# Substitutions in a nanobody against a clostridial WXG100 protein

The starting design was a 118-residue nanobody modelled against the helices of a WXG100 family type VII secretion target from Clostridia.

Starting design: QVQLQESGGGLVQAGGSLRLSCAASGTTSGIIASGWYRQAPGKEREFVATITTGGGTVYADSVKGRFTISRDNAKNTVYLQMNSLKPEDTAVYYCAVHYLRDVFRDYWGQGTQVTVSS

Target: MAIKSSPEVVRDMKSTIQKTVTSIQGIQQNVKGAMRSGASWNDAHGMQYQALMKRIAQLTQSPMATLIAAGPKLERLATALDRYGKVKF

Predicted complex (target, then binder):
Amino acid sequence: MAIKSSPEVVRDMKSTIQKTVTSIQGIQQNVKGAMRSGASWNDAHGMQYQALMKRIAQLTQSPMATLIAAGPKLERLATALDRYGKVKF
Amino acid sequence: QVQLQESGGGLVQAGGSLRLSCAASGTTSGIIASGWYRQAPGKEREFVATITTGGGTVYADSVKGRFTISRDNAKNTVYLQMNSLKPEDTAVYYCAVHYLRDVFRDYWGQGTQVTVSS
């Protein structure tokens, strides 16, 4: 299918972005919990565990920022598509 | 609900710098990101920068390398350091916040005027 434009697709993308943001926030909370639970594990493996959890928490920040910045842009695209009559519900 | 107070705008010569501040108060629970938008006369509001509460950032291409967004979590305050300002940066700058429950809903303040003279 070469042609793709639909208010339903845009609404599905908005829902997916919202769910993804919620899921990433959940991952961030789980990582914080794992770091707290492992805080007394202080040998070499415990330090590697803390470093891994910290790296995972850091890696989620850029995708989170990107998803949040994209949301309002997607909302404006949906409105523009409705105004020009190219997509109907 | 949430109150957003922007400050730091003003008149500056091209090549100059300004630092904008946005203090959030009221209902701040659930905010996951804050950012800046701007609107020049006769133009649509455009994205400038966003920062998450964990420090992730995204910038519009037109301001990369010149503007820096930062956050002071203790003060619930977000800053926009604007360097190497150009006349085309002239606009009203709005602080915005985004909540986890509905990231598509925009909340922003009254705005602060930035004017860059050549």
């Amino acid at each position: 299918m070469a042609i793709k434009s639909s208010p339903e697709v845009v609404r599905d993308m908005k829902s997916t972005i919202q769910k993804t943001v919620t899921s990433i926030q959940g991952i961030q909370q789980n990582v914080k919990g794992a770091m707290r639970s492992g805080a007394s594990w202080n040998d070499a493996h415990g330090m590697q565990y803390q470093a891994l959890m910290k790296r995972i928490a850091q890696l989620t920040q850029s995708p989170m920022a990107t998803l949040i910045a994209a949301g309002p842009k997607l909302e404006r695209l949906a409105t523009a598509l409705d105004r020009y009559g190219k997509v109907k519900f | 609900q949430v109150q957003l107070q922007e400050s730091g705008g003003g008149l500056v010569q091209a090549g100059g710098s300004l630092r904008l501040s946005c203090a959030a108060s009221g209902t701040t629970s659930g905010i996951i990101a804050s950012g800046w938008y701007r609107q020049a006369p006769g133009k649509e509001r455009e994205f400038v920068a966003t920062i998450t509460t964990g420090g992730g950032t995204v910038y519009a291409d037109s301001v990369k390398g010149r503007f820096t967004i930062s956050r002071d979590n203790a003060k619930n305050t977000v800053y926009l350091q604007m360097n190497s300002l150009k006349p085309e940066d002239t606009a009203v700058y709005y602080c915005a916040v985004h909540y986890l429950r509905d990231v598509f809903r925009d909340y922003w303040g009254q705005g602060t005027q930035v004017t860059v003279s050549s």

In sequential numbering along each chain, CDR1 residues Ile32 and Ala33 rested on target Ile68, and framework Phe47 on target Ala69. CDR2 covered target Gln61, Met64 and Ala65. CDR3 spanned the target's Lys14 to Gln25 and Ile68 to Pro72 stretches, its backbone hydrogen bonding to target Gln18.

Nothing was measured: all structures and outcomes were computed. Each design was built from and compared with the best so far, called the reference.

## Phenylalanine 104 to methionine

This substitution seemed binding-neutral in the prediction and was not kept. Methionine preserved the ring's contacts with target Lys14, Ile17 and Gly71 and added Leu74, suggesting that either hydrophobic side chain fitted.

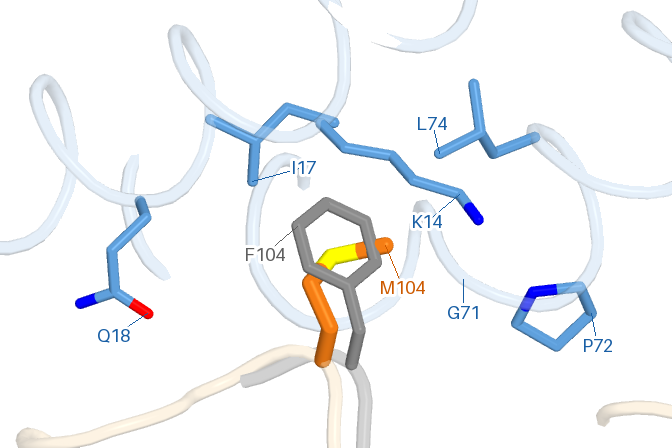
Phenylalanine 104 to methionine near target Lys14, Ile17 and Gly71, with the old side chain gray, the new orange and target residues blue. These views use one predicted model apiece and draw its polar contacts as dashes; the text counts only contacts that most of the models share.

## Threonine 52 to proline, glycine 56 to tyrosine, threonine 57 to valine

The computed outcome was a large loss of engagement. Proline could not reproduce the side-chain hydrogen bond from Thr52 to target Gln61, but no reliable pose emerged to identify the cause.

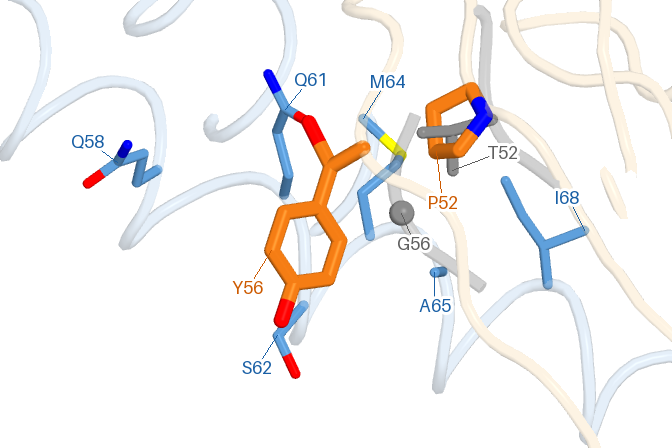
Threonine 52 to proline and glycine 56 to tyrosine near target Gln61 and Ala65.

## Glycine 56 to tyrosine

With tyrosine alone, the binder was expected to bind less avidly than the reference. Gly56 had grazed target Gln61 and Ala65, and the variant could not be placed confidently. The loop may have needed glycine's small size or backbone freedom.

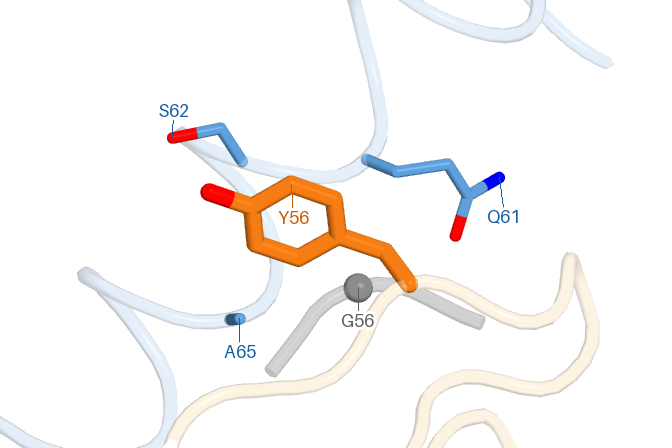
Glycine 56 to tyrosine near target Gln61, Ser62 and Ala65.

## Aspartate 106 to proline

Proline seemed to help predicted binding, and this design became the reference. Aspartate had only brushed target Pro72, whereas the nonpolar ring packed against it. Binder Tyr37 gained a hydrogen bond to the target's Ala69 backbone, and binder Arg105 a salt bridge to target Glu75, perhaps because CDR3 was stiffer.

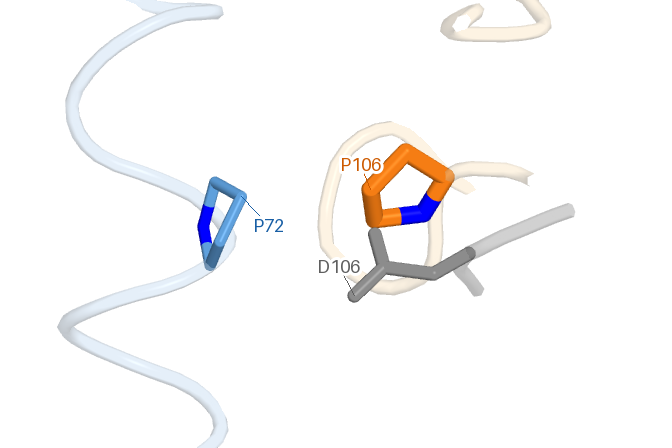
Aspartate 106 to proline beside target Pro72.

## Leucine 100 to phenylalanine, arginine 105 to tyrosine

The pair brought a loss in modelled engagement. Phe100 traded leucine's contact with target Val21 for target Thr22, while Tyr105 replaced the salt bridge to target Glu75 with a hydrogen bond. Either could have contributed.

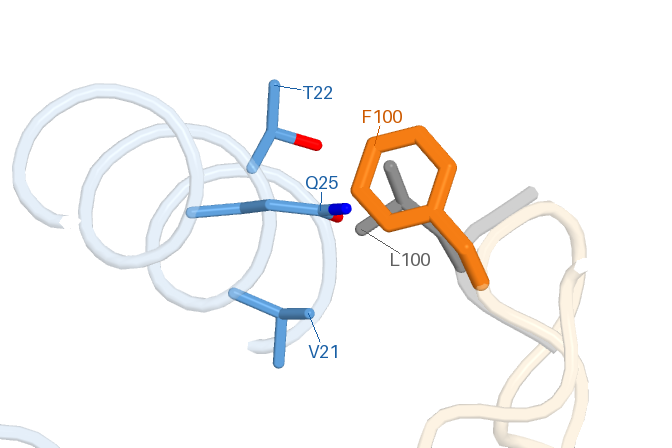
Leucine 100 to phenylalanine near target Val21, Thr22 and Gln25.

## Threonine 52 to leucine, glycine 56 to glutamate, threonine 57 to isoleucine

This binder was predicted to bind far less avidly. Leucine lacked the hydroxyl that Thr52 had offered target Gln61, and larger side chains may have crowded target Ala65, although no dependable pose showed this.

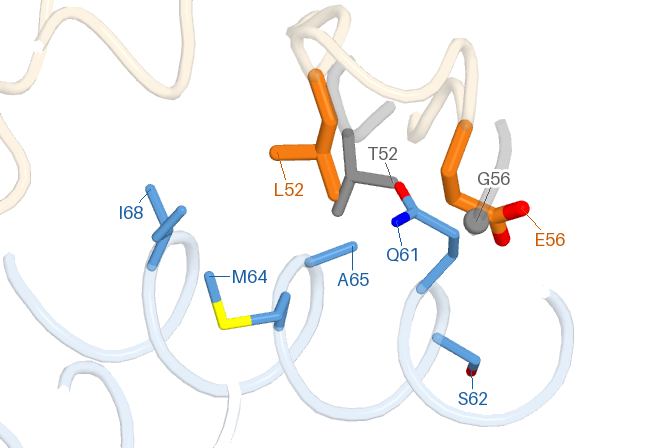
Threonine 52 to leucine and glycine 56 to glutamate near target Gln61 and Ala65.

## Valine 58 to methionine, leucine 100 to histidine, aspartate 102 to tyrosine

Together these appeared to hurt computed binding. Met58 reached target Ala69, and Tyr102 hydrogen bonded to target Lys14 and Glu75. The more polar His100 lost target Val21, however, which may have outweighed those gains.

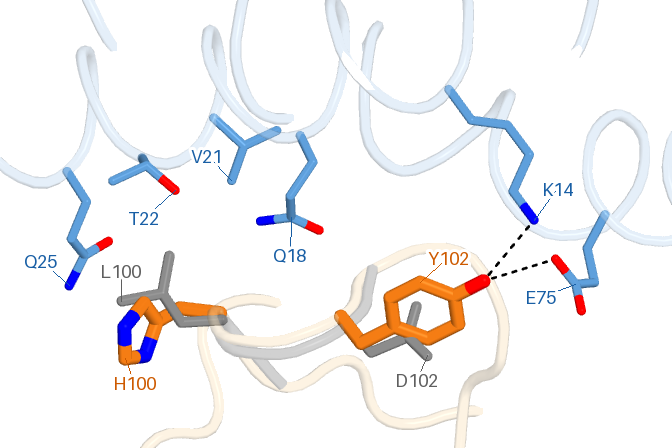
Leucine 100 to histidine and aspartate 102 to tyrosine near target Lys14, Val21 and Glu75.

## Glycine 54 to arginine, leucine 100 to valine, arginine 101 to glutamine

The predicted result was weaker engagement. Arg54 added hydrogen bonds to target Gln28 and Gln61, and position 101 stayed peripheral. The shorter Val100 no longer reached target Val21, a plausible cause.

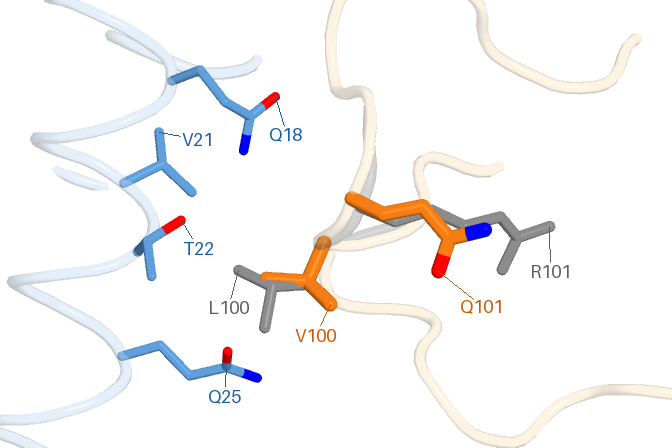
Leucine 100 to valine and arginine 101 to glutamine near target Gln18 and Val21.

## Histidine 98 to phenylalanine, valine 103 to isoleucine

This design was expected to bind more avidly and became the reference. Phe98 covered target Ile68 and Pro72 as histidine had, while the longer Ile103 kept target Val21 and added Ile68. Greater hydrophobicity probably suited this nonpolar patch, though neither substitution was tried alone.

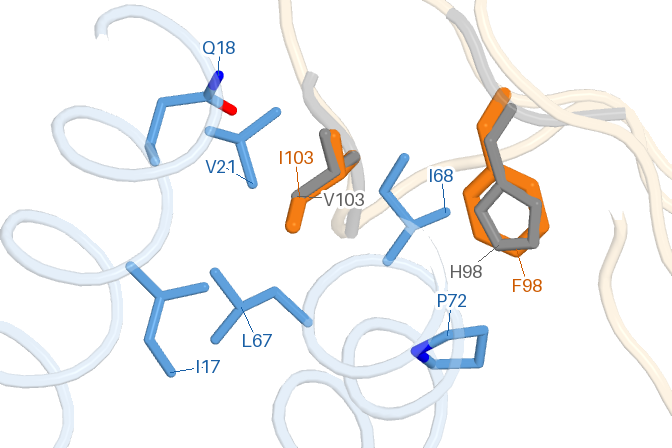
Histidine 98 to phenylalanine and valine 103 to isoleucine near target Val21, Ile68 and Pro72.

## Threonine 52 to glutamine, glycine 56 to threonine, phenylalanine 98 to leucine

In the model, this set seemed to hurt binding. Gln52 and Thr56 both hydrogen bonded to target Gln61, but Leu98 lost target Pro72, and the framework lost contacts with target Ala69 and Arg76. Extra CDR2 contact apparently did not compensate.

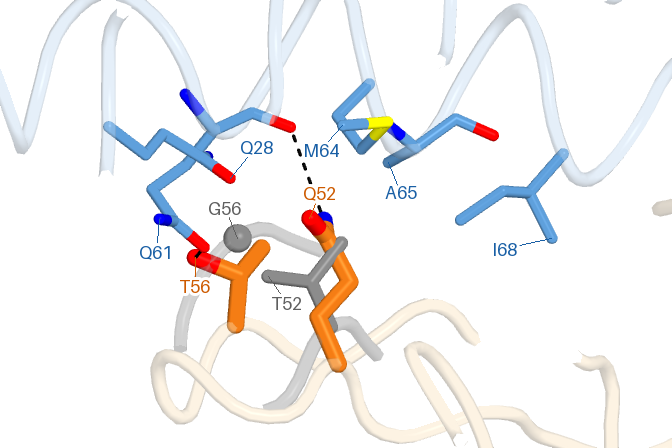
Threonine 52 to glutamine and glycine 56 to threonine near target Gln61 and Met64.

## Glycine 30 to asparagine, leucine 100 to isoleucine, arginine 105 to lysine

Predicted engagement was about unchanged, and the reference stood. Position 30 had no steady contact either way, and Ile100 matched leucine's contacts. Lys105 lost the salt bridge to target Glu75, suggesting that it was dispensable here.

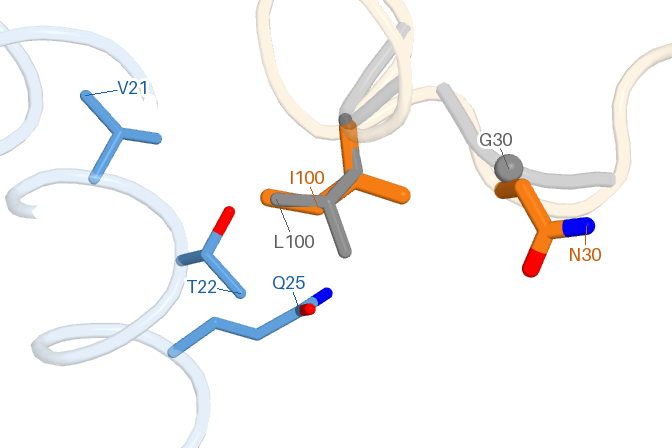
Leucine 100 to isoleucine and glycine 30 to asparagine, with target Val21 and Gln25.

## Leucine 100 to phenylalanine

With this substitution alone, the binder was predicted to bind less avidly. The ring retained target Val21 and Gln25, but binder positions 100 and 103 lost their backbone hydrogen bonds to target Gln18. Its bulk may have displaced the loop.

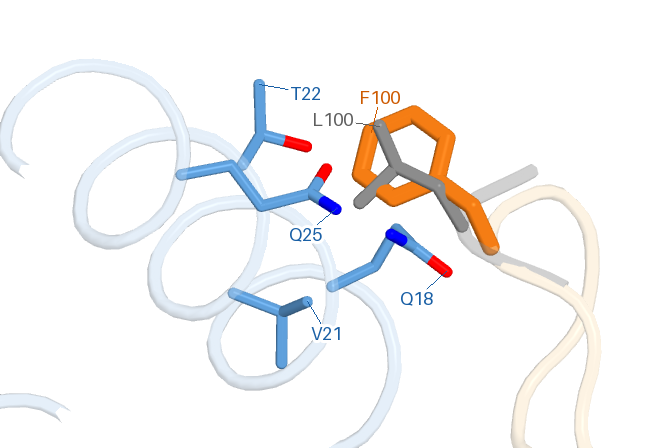
Leucine 100 to phenylalanine near target Gln18, Val21 and Gln25.

## Phenylalanine 98 to valine, leucine 100 to tyrosine, arginine 101 to asparagine

These looked harmful to modelled binding. Val98 fell short of target Pro72, and Tyr100 gave up target Val21 and Gln25, while Asn101 remained marginal. Polar links to target Ala69, Glu75 and Arg76 also disappeared, suggesting a broadly loosened interface.

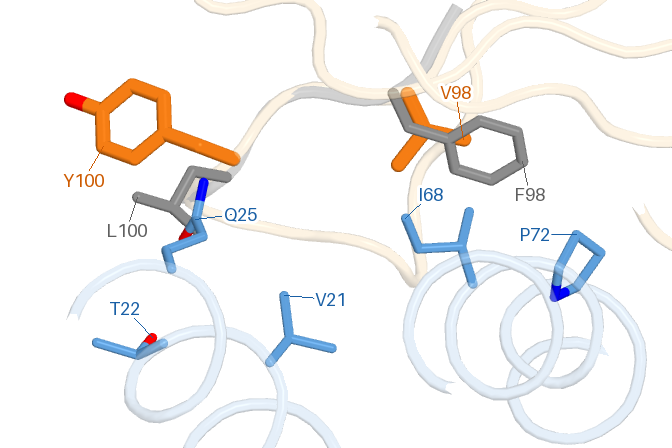
Leucine 100 to tyrosine and phenylalanine 98 to valine near target Val21 and Pro72.

## Valine 58 to glutamate, leucine 100 to isoleucine, aspartate 102 to threonine

The computed outcome was improved engagement, and all three were carried forward. Glu58 kept valine's contact with target Ala65, reached target Ala69 and hydrogen bonded to target Thr66. Ile100 preserved leucine's contacts, Thr102 made no lasting ones, and binder Ile103 lost its contact with target Ile68 and bond to Gln18. Pairing a carboxylate with the target's hydroxyl may have helped, but that substitution was never isolated.

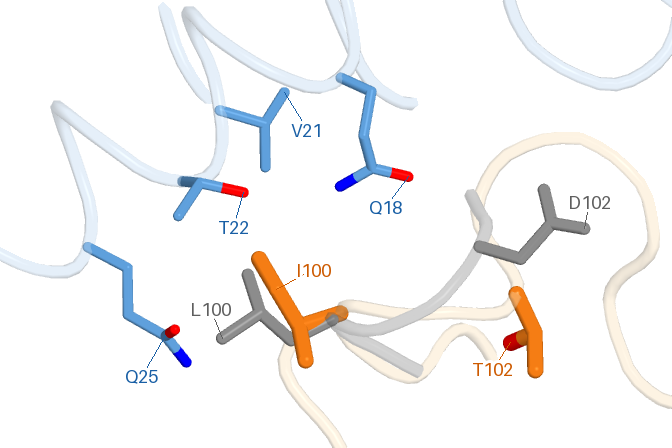
Leucine 100 to isoleucine and aspartate 102 to threonine near target Gln18 and Val21.

## Isoleucine 100 to glycine, arginine 101 to lysine

This binder was expected to bind less avidly than the new reference. Gly100 kept the backbone bond to target Gln18 but had no side chain to lay on target Val21 and Gln25, the likely cost. Lys101, like arginine, only skimmed the target.

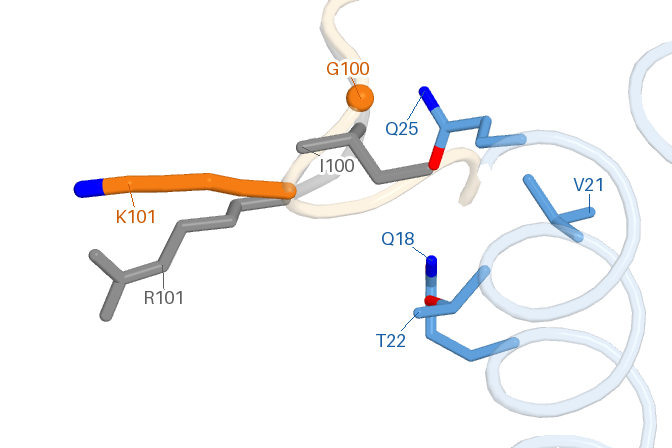
Isoleucine 100 to glycine and arginine 101 to lysine near target Gln18 and Val21.

## Isoleucine 100 to valine, arginine 105 to lysine, proline 106 to valine

This combination seemed to hurt predicted binding severely. Val100 lost target Val21, Lys105 lost target Glu75, and Val106 scarcely met target Pro72. Binder Trp108 also left that proline, so several losses probably compounded despite new contacts elsewhere.

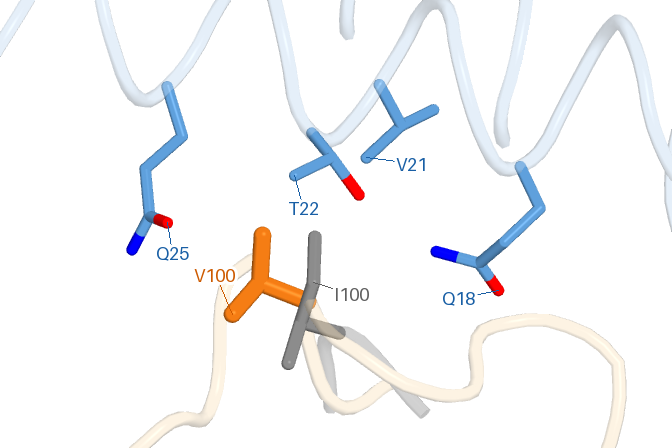
Isoleucine 100 to valine near target Val21 and Gln25.

## Threonine 50 to lysine, glycine 56 to leucine, arginine 105 to asparagine

Modelled engagement fell sharply. Thr50 and Gly56 had lain close to target Ala65, possibly leaving little room, and neutral asparagine could not form arginine's salt bridge to target Glu75. Without a trustworthy pose, the cause stayed unresolved.

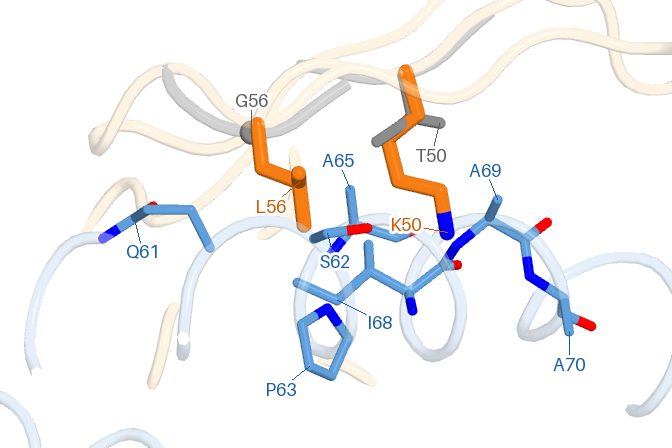
Threonine 50 to lysine and glycine 56 to leucine, laid onto the earlier design's pose, near target Gln61, Ala65 and Ala69.

## Isoleucine 103 to glutamate

The binder with glutamate was predicted to bind far less avidly. Position 103 left target Val21 for a salt bridge with target Lys14, and binder Tyr37 lost target Ala69 and Pro72. The charge apparently suited the nonpolar site poorly and shifted the pose.

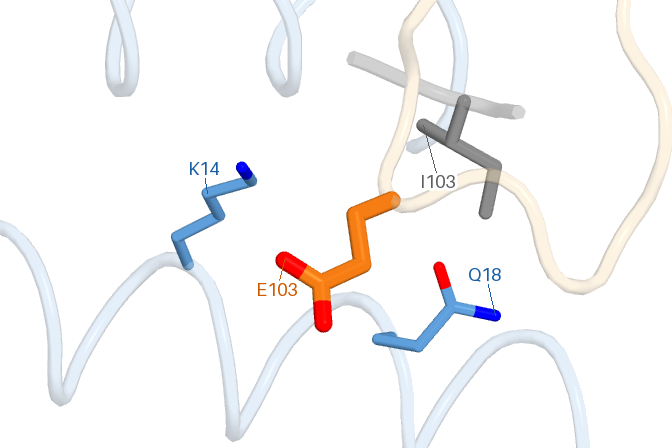
Isoleucine 103 to glutamate near target Lys14 and Gln18, with the old binder laid onto the new pose.

## The final design

The best design combined valine 58 to glutamate, histidine 98 to phenylalanine, leucine 100 to isoleucine, aspartate 102 to threonine, valine 103 to isoleucine and aspartate 106 to proline. Its predicted binding was far better than the start's, with moderate confidence in the interface.

Final design: QVQLQESGGGLVQAGGSLRLSCAASGTTSGIIASGWYRQAPGKEREFVATITTGGGTEYADSVKGRFTISRDNAKNTVYLQMNSLKPEDTAVYYCAVFYIRTIFRPYWGQGTQVTVSS

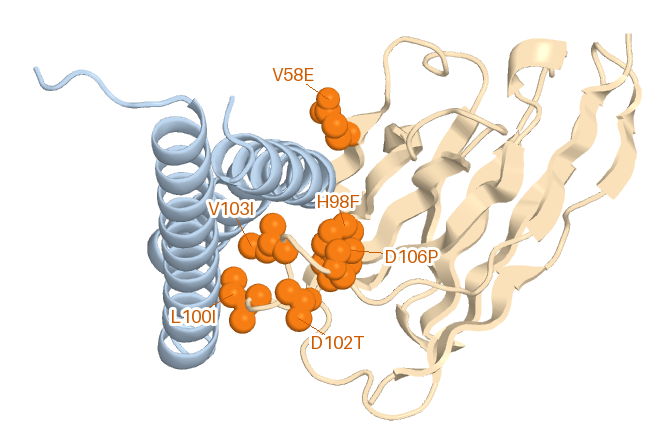
The final complex, with the target pale blue, the binder pale orange and side chains differing from the start as orange spheres.

## What the predictions favored

The predictions favored a hydrophobic CDR3: Phe98 on target Ile68 and Pro72, Pro106 on that same proline, leucine or isoleucine at 100 and isoleucine at 103 on target Val21, and phenylalanine or methionine at 104. Polar links surrounded this core, from binder Thr52, Glu58, Tyr37 and Arg105 to target Gln61, Thr66, Ala69 and Glu75 respectively, though the last seemed expendable.

They disfavored glutamate at binder position 103, aromatic or shorter side chains at 100, smaller aliphatic ones at 98, and replacement of Gly56 or Thr52. Of these, only Glu103, Phe100 and Tyr56 were tried singly. Added hydrogen bonds or salt bridges did not rescue designs that gave up side-chain packing on target Val21.